Nanobody replacements at the surface of a DUF4440 protein

The binder, a nanobody, covers a surface where helices, strands and loops meet on a DUF4440 domain-containing protein from Actinomycetes. All structures and binding effects here are computed rather than measured, and may be mistaken.

Target: MTAREEVVRHHRVIERWLSGEPGQEFAEFERAHADAFTLTGPDGRTLEREQVMRQVRDLRGAAPGLRIEIRDVRVVAESGPLLVAAYQEWQEGGARRSTVVFRRAGEELRWLHLQETWLNPPA

Starting nanobody: QVQLVESGGGLVQAGDSLRLSCAASGRTSSIYVMAWFRQAPGKEREFVAAITWSSGRTYYADSVRGRFTISKDNAKNTVNLRMNSLKSEDTAIYYCAAARGGPGIFFLFPDNYDYWGQGTQVTVSS

Predicted complex (target, then binder):
Amino acid sequence: MTAREEVVRHHRVIERWLSGEPGQEFAEFERAHADAFTLTGPDGRTLEREQVMRQVRDLRGAAPGLRIEIRDVRVVAESGPLLVAAYQEWQEGGARRSTVVFRRAGEELRWLHLQETWLNPPA
Amino acid sequence: QVQLVESGGGLVQAGDSLRLSCAASGRTSSIYVMAWFRQAPGKEREFVAAITWSSGRTYYADSVRGRFTISKDNAKNTVNLRMNSLKSEDTAIYYCAAARGGPGIFFLFPDNYDYWGQGTQVTVSS
């Protein structure tokens, strides 16, 4: 599993869950994240794994028609079990530049930490 | 800072309609998104609907889609929630909230809202 493949795969899961597609399971979203996963959003707030899982679980179908485009995935560094990648996430209303720290788990990449900033901050 | 004041709550019967309003005042130019959340007794606060201030894009919880409509009036700095086909399970305190954060799914999370109103009670009897 490459970083590009995992970034794209994961955002398609998020997109299907939030748009309410039949058959998309929450467990597929949940198990992508390492036990110690944290998310720091563009406002600088950090959410723990449990907070993210609980809130995303409650948002099934909240954004019908949501489309997320991933651009410019680049591996920044690799060392042992860790892989750091950068990418852009584009959706209606704005875009973010993201850095993810992955932890390898066999052939899979687990999301360990995600930090994001705006590409086009709000007015 | 921003102050939010809800109005329009009340007691209605199942099947009725109700319109909530939220007036924002203060430093409102920093607001990116406004939303409604609700909290029934003994339950956690849950997302109802949101609207982005600039673009007007709307978001709805699955439980209210097709029945509730969120809208905004930028000239009055207000956000409205028109609630149709009300059910007893819609009984809750409804809170208006505003966030300075930008686009993405994060503004659907209650932890990302900076400003909250005091709430308005909606009670739907069967």

Numbering is sequential along each chain, not by an antibody scheme. Replaced residues are the binder's, and the residues they contact are the target's. Each round starts from, and is compared with, the best design so far.

1. F106->W and D111->N alter CDR3 of the starting design, whose position on the target is too uncertain to assign contacts. In summary, the direction of predicted binding is upward, and both replacements are kept. W106 rests against R96, and N111 against R45 and L47. A larger ring and the removal of a charge may each help, but their effects cannot be separated.

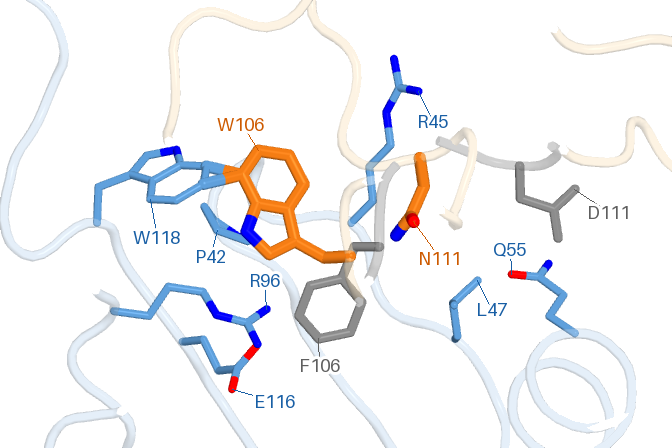
F106->W and D111->N with target R45, L47 and R96; old side chains are gray, new ones orange and target residues blue. In every panel, a dashed line is a polar contact in that particular model; the description keeps to bonds found in a majority of the models.

2. G102->D replaces a CDR3 glycine that grazes G93, G94 and W118. As a result, predicted affinity is lost, and the replacement is dropped. The nanobody no longer has a reliable placement. The loop may need glycine's flexibility here, or lack room for a charged side chain.

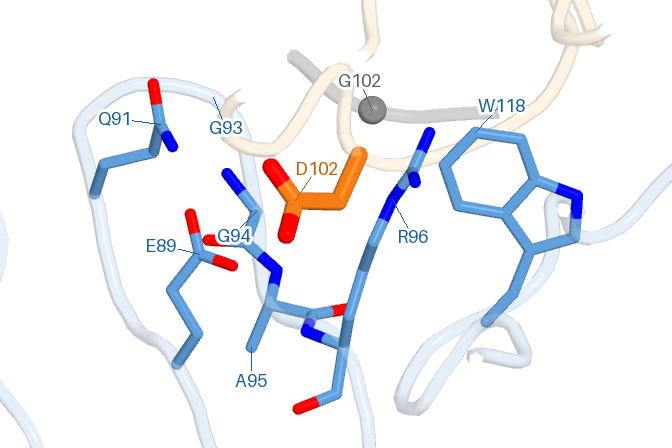
G102->D with target G93, G94 and W118.

3. Y32->Q removes a CDR1 ring that lies against G93 and hydrogen-bonds to its backbone, while G104->N changes a CDR3 glycine whose backbone bonds to Q91. Following these replacements, modelled binding is reduced, and neither is kept. The placement again becomes uncertain; either the missing ring or a more constrained loop could be responsible.

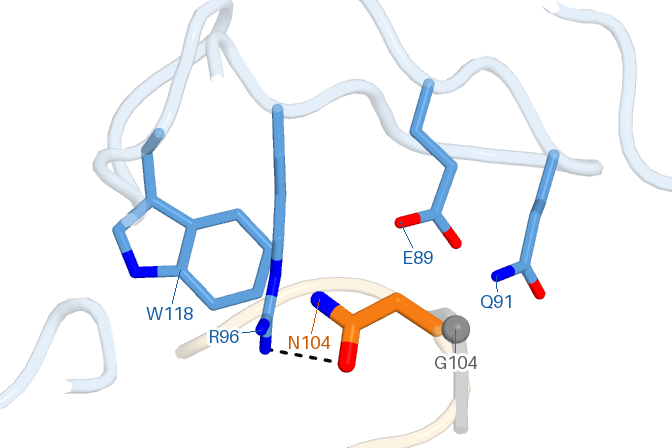
G104->N with target E89, Q91 and R96.

4. I105->A shortens a CDR3 side chain that touches I14 and L18. The predicted direction for binding is upward, and alanine is carried forward. The nanobody shifts: A105 meets L66 and forms a backbone hydrogen bond to Q91, while binder W106 gains E89, Q91 and A95. The smaller residue probably lets the loop settle differently, outweighing contacts lost elsewhere.

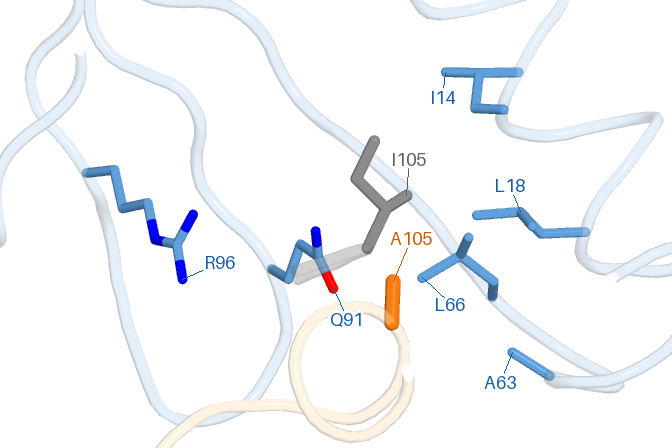
I105->A with target I14, L18, L66 and Q91.

5. Y59->G strips a CDR2 ring from A63, and A105->P changes the residue that contacts L66 and Q91. As a result, computed affinity falls, and the pair is discarded. In a shifted pose, G59 only brushes A62 and P64, and P105 lies against I14, I68 and E89. Lost ring packing or proline's inability to donate a backbone hydrogen bond could explain the decline.

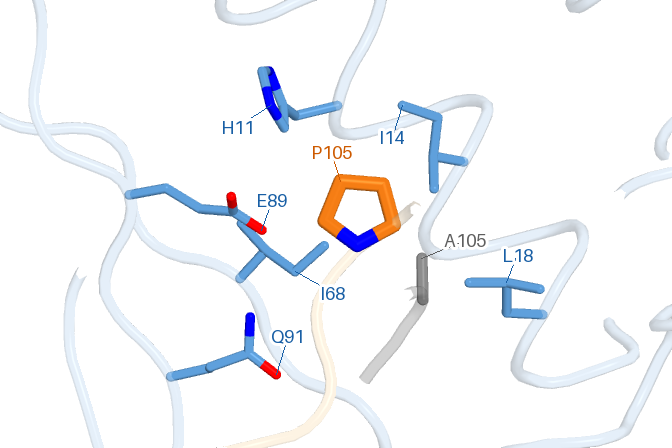
A105->P with target I14, I68 and E89, the old binder overlaid on the new pose.

6. L108->T replaces a CDR3 leucine that contacts L18, L59 and A62. Following this replacement, predicted binding weakens, so leucine stays. The nanobody moves, and T108 retains only L59. A short, polar side chain seems poorly suited to this hydrophobic patch.

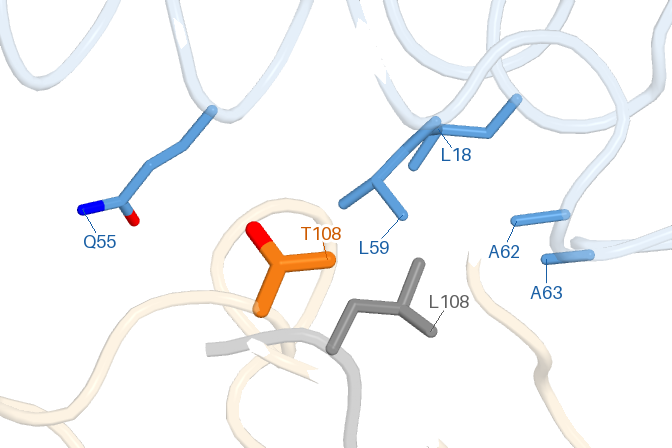
L108->T with target L18, L59 and A62.

7. A105->I restores isoleucine where alanine contacts L66 and Q91, and W106->Y shrinks a ring spanning E89, Q91, G94, A95, R96 and W118. The direction of modelled binding is downward, and neither is retained. The pose changes, with I105 back on I14 and L18, and Y106 on L39 and E116. Undoing round 4 plausibly contributes, leaving tyrosine's own effect unknown.

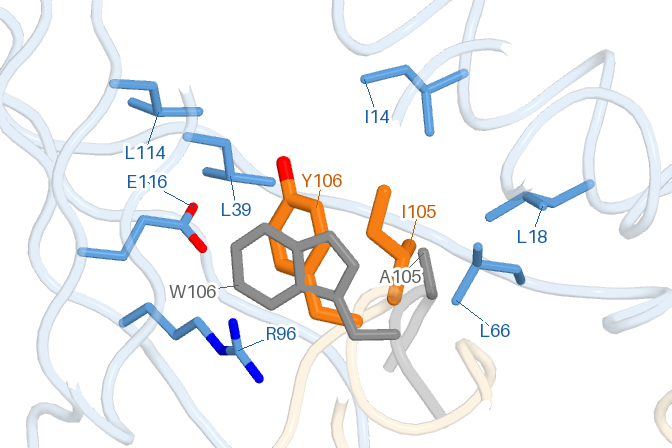
W106->Y and A105->I with target I14, L18, L39 and E116, the old binder overlaid on the new pose.

8. F109->L replaces a CDR3 ring that sits on V56 and L59. As a result, a large gain in affinity is predicted, and this becomes the best design so far. L109 contacts L47 and V56 in a shifted pose, while binder Y32 regains G93, binder E44 meets Q55 and binder T52 meets E92. Leucine probably fits this hydrophobic spot better than a rigid ring, letting the wider interface reseat.

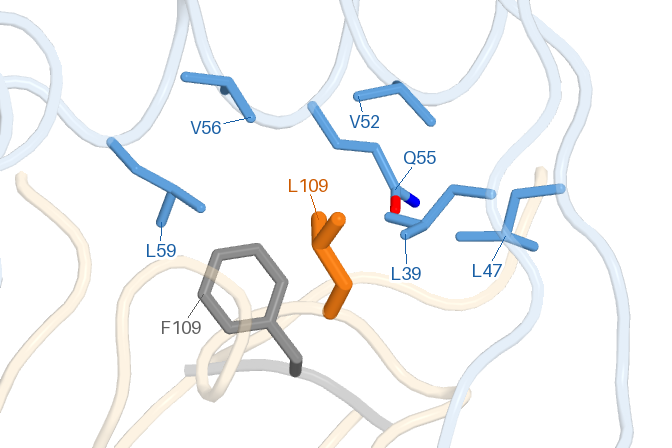
F109->L with target L47, V56 and L59.

9. G102->Q changes a glycine whose backbone now bonds to R96, and L108->V shortens the leucine on L18 and L59. Following these replacements, computed binding is sharply reduced, and both are dropped. Q102 hydrogen-bonds to Q91 instead of R96, V108 keeps only L59, and binder W106 loses I14. Both positions also fared worse when changed singly, so either may contribute.

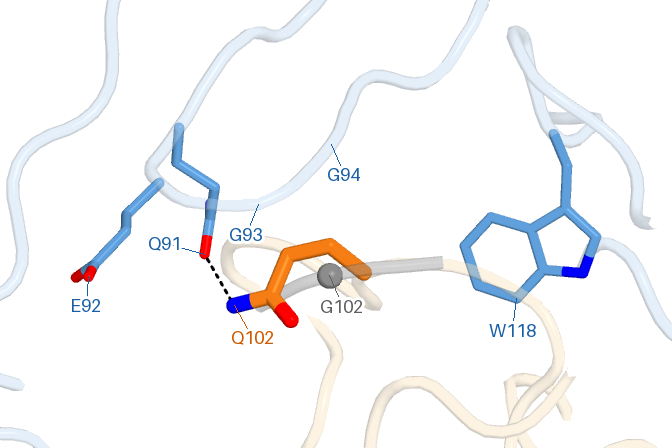
G102->Q with target Q91 and G94.

10. R100->K changes a CDR3 arginine lying against W118, and L109->F returns the ring to the position touching L47 and V56. Predicted binding moves steeply downward, and the pair is rejected. K100 bonds to the backbone of A123, F109 touches only L59, and the shifted pose brings binder E46 near the like-charged D58. Reversing round 8 is a likely cause, though lysine may add to it.

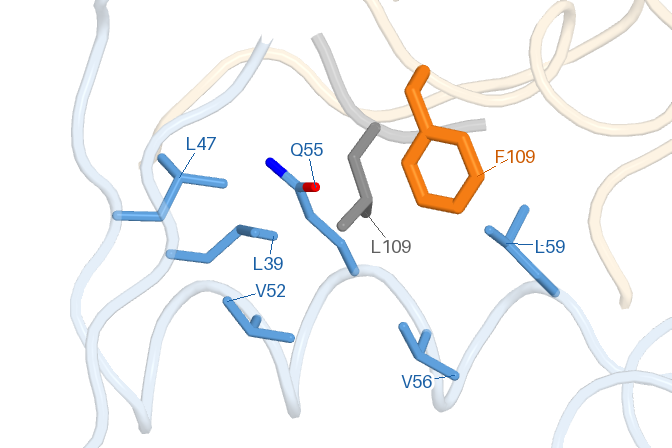
L109->F with target L47, V56 and L59.

11. S55->Y replaces a CDR2 serine that hydrogen-bonds to E92. As a result, expected affinity is neither appreciably gained nor lost, and serine stays. Y55 lies against E92, while binder T52 loses E92 and binder F107 loses A63 and L66. Ring packing may roughly compensate for the missing contacts.

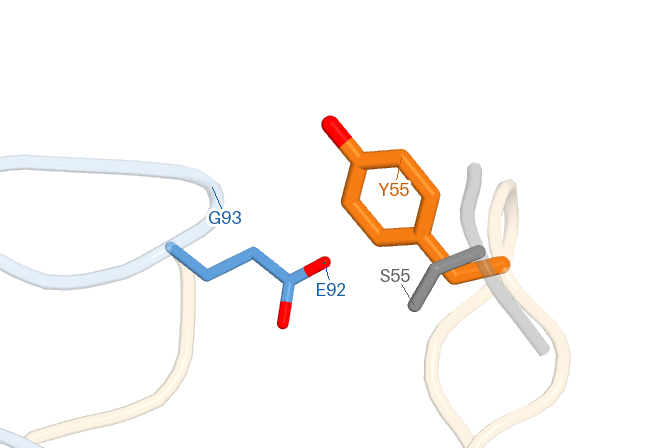
S55->Y with target E92 and G93.

12. G101->P changes a CDR3 glycine that skims G93 and W118, and A105->M lengthens the alanine that now touches I14 and bonds through its backbone to E89. Following these replacements, modelled binding is greatly reduced, and neither is kept. P101 meets W118 and M105 adds H11, but binder F107 loses A63 and L66. Added rigidity or bulk may displace the rest of the loop.

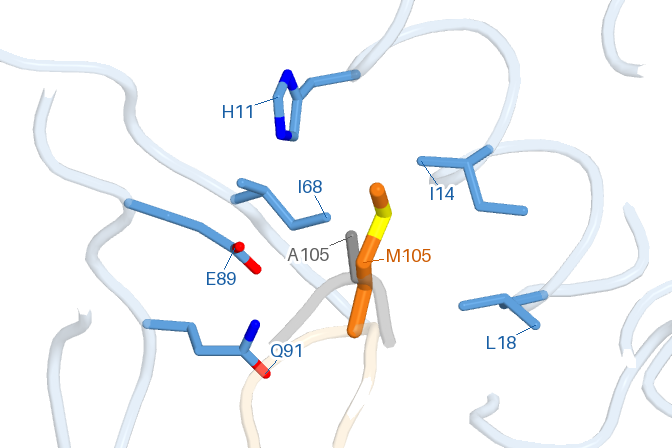
A105->M with target H11, I14 and E89.

13. G101->N alone changes that same glycine near G93 and W118. The predicted direction for binding is downward, so glycine remains. N101 rests on W118, but binder T52 and S55 lose E92, and binder E46 approaches D58. A side chain here seems to disturb the fit elsewhere, which would also suit round 12.

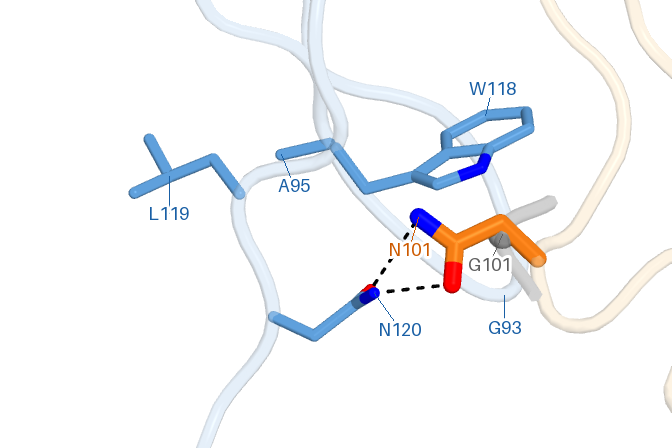
G101->N with target G93 and W118.

14. R57->S shortens a CDR2 arginine in marginal contact with P64, G65 and E92, while L109->F again replaces the leucine on L47 and V56. As a result, much predicted affinity is lost, and both are discarded. S57 has no lasting contact, F109 sits on V56 and L59, and binder E44 and R45 lose Q55 as the pose shifts. The resemblance to round 10 points toward phenylalanine without clearing serine.

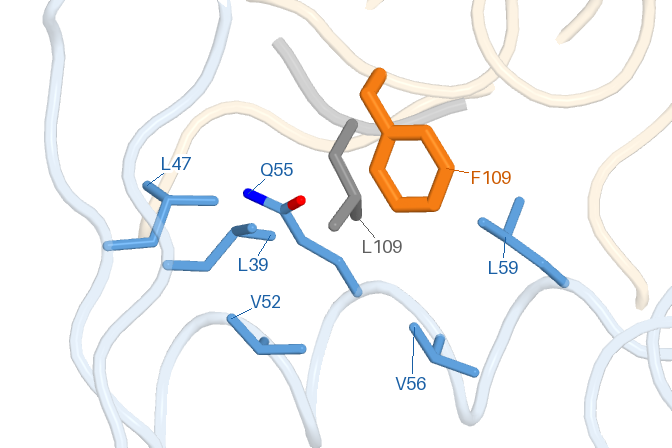
L109->F with target L47, V56 and L59.

15. G102->N changes the glycine bonded to R96. N111->M removes an asparagine that hydrogen-bonds to the backbones of L39 and R45, pairs backbone to backbone with D43, and touches G41, R45 and L47. Following these replacements, computed binding is strongly reduced, and neither is retained. N102 bonds to the E92 backbone instead, while M111 contacts L39, T40, G41 and L47 without hydrogen bonds. Losing those bonds and losing glycine could both matter.

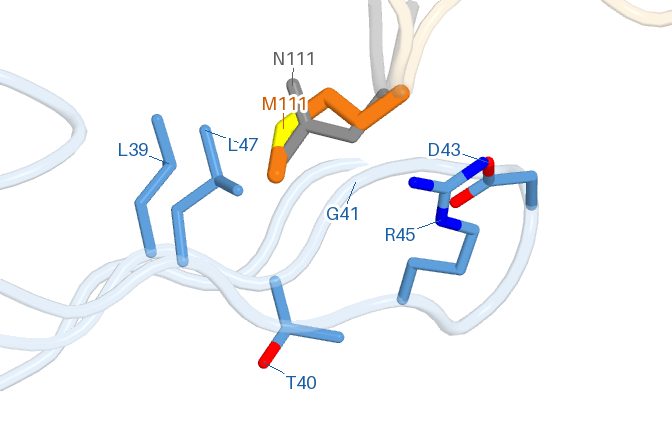
N111->M with target L39, T40, G41 and L47.

16. N111->T alone replaces the asparagine bonded to L39, D43 and R45. Modelled binding moves downward, and asparagine stays. T111 keeps the D43 backbone bond and still touches R45 and L47, but loses the bonds to L39 and R45. Threonine is probably too short to stand in for the amide.

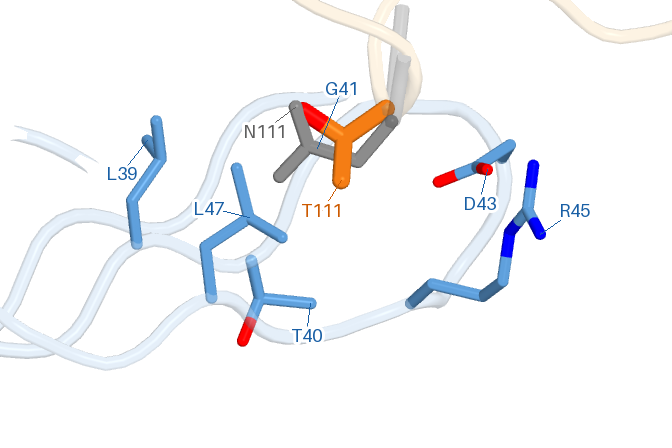
N111->T with target L39, D43, R45 and L47.

17. L108->I reshapes the side chain on L18 and L59, and D114->N neutralizes a CDR3 aspartate hydrogen-bonded to W118. As a result, predicted affinity drops steeply, and the pair is rejected. I108 trades L18 for V56, and N114 touches W118 without the bond. Altered branching or a weaker hydrogen-bond acceptor could be responsible.

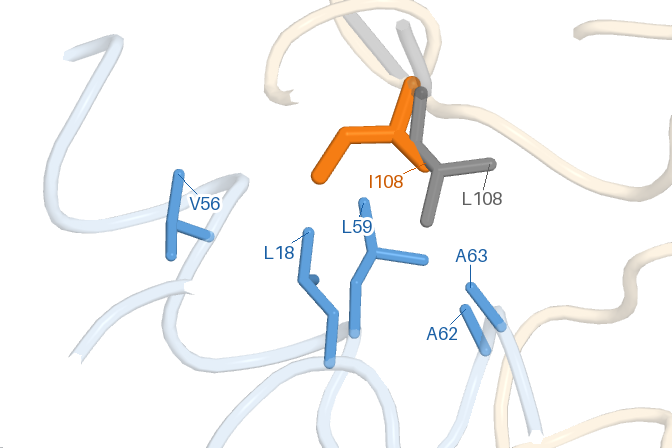
L108->I with target L18, V56 and L59.

The overall best is the round 8 design, carrying I105->A, F106->W, F109->L and D111->N. It has a confidently modelled interface and is predicted to bind far better than the start.

Final nanobody: QVQLVESGGGLVQAGDSLRLSCAASGRTSSIYVMAWFRQAPGKEREFVAAITWSSGRTYYADSVRGRFTISKDNAKNTVNLRMNSLKSEDTAIYYCAAARGGPGAWFLLPNNYDYWGQGTQVTVSS

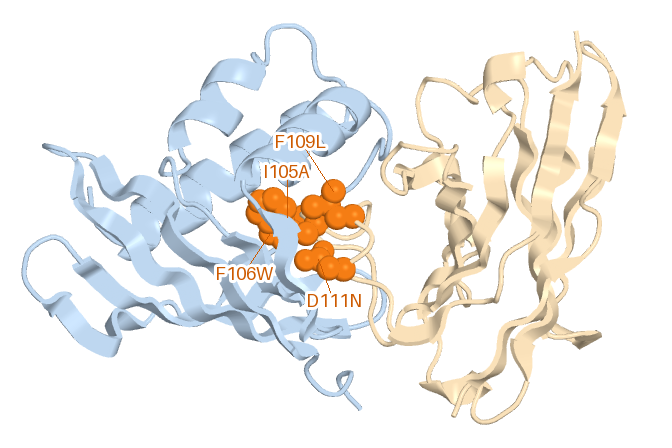
The final complex, with the target pale blue, the binder pale orange and side chains that differ from the start as orange spheres.

The predictions favor a CDR3 that fits closely shaped hydrophobic side chains against this target. Binder W106 ends up among I14, F29, L39, V52 and L114, and F107 covers A63 and L66. Leucine is preferred at binder position 108, reaching L18 and L59, and at 109, against L47 and V56. A small alanine suits 105, beside I14.

Around this core, the models favor an amide at binder position 111 to bond with the target backbone at L39 and R45, and glycine at 101 and 102. Binder R100 and D114 contact W118, and framework E44 forms a salt bridge with R54, though none is tested alone. Binder position 55 tolerates serine or tyrosine. The predictions argue against phenylalanine at 109, shorter or beta-branched residues at 108, bulk at 105, and side chains on the CDR3 glycines, even when these create new local contacts.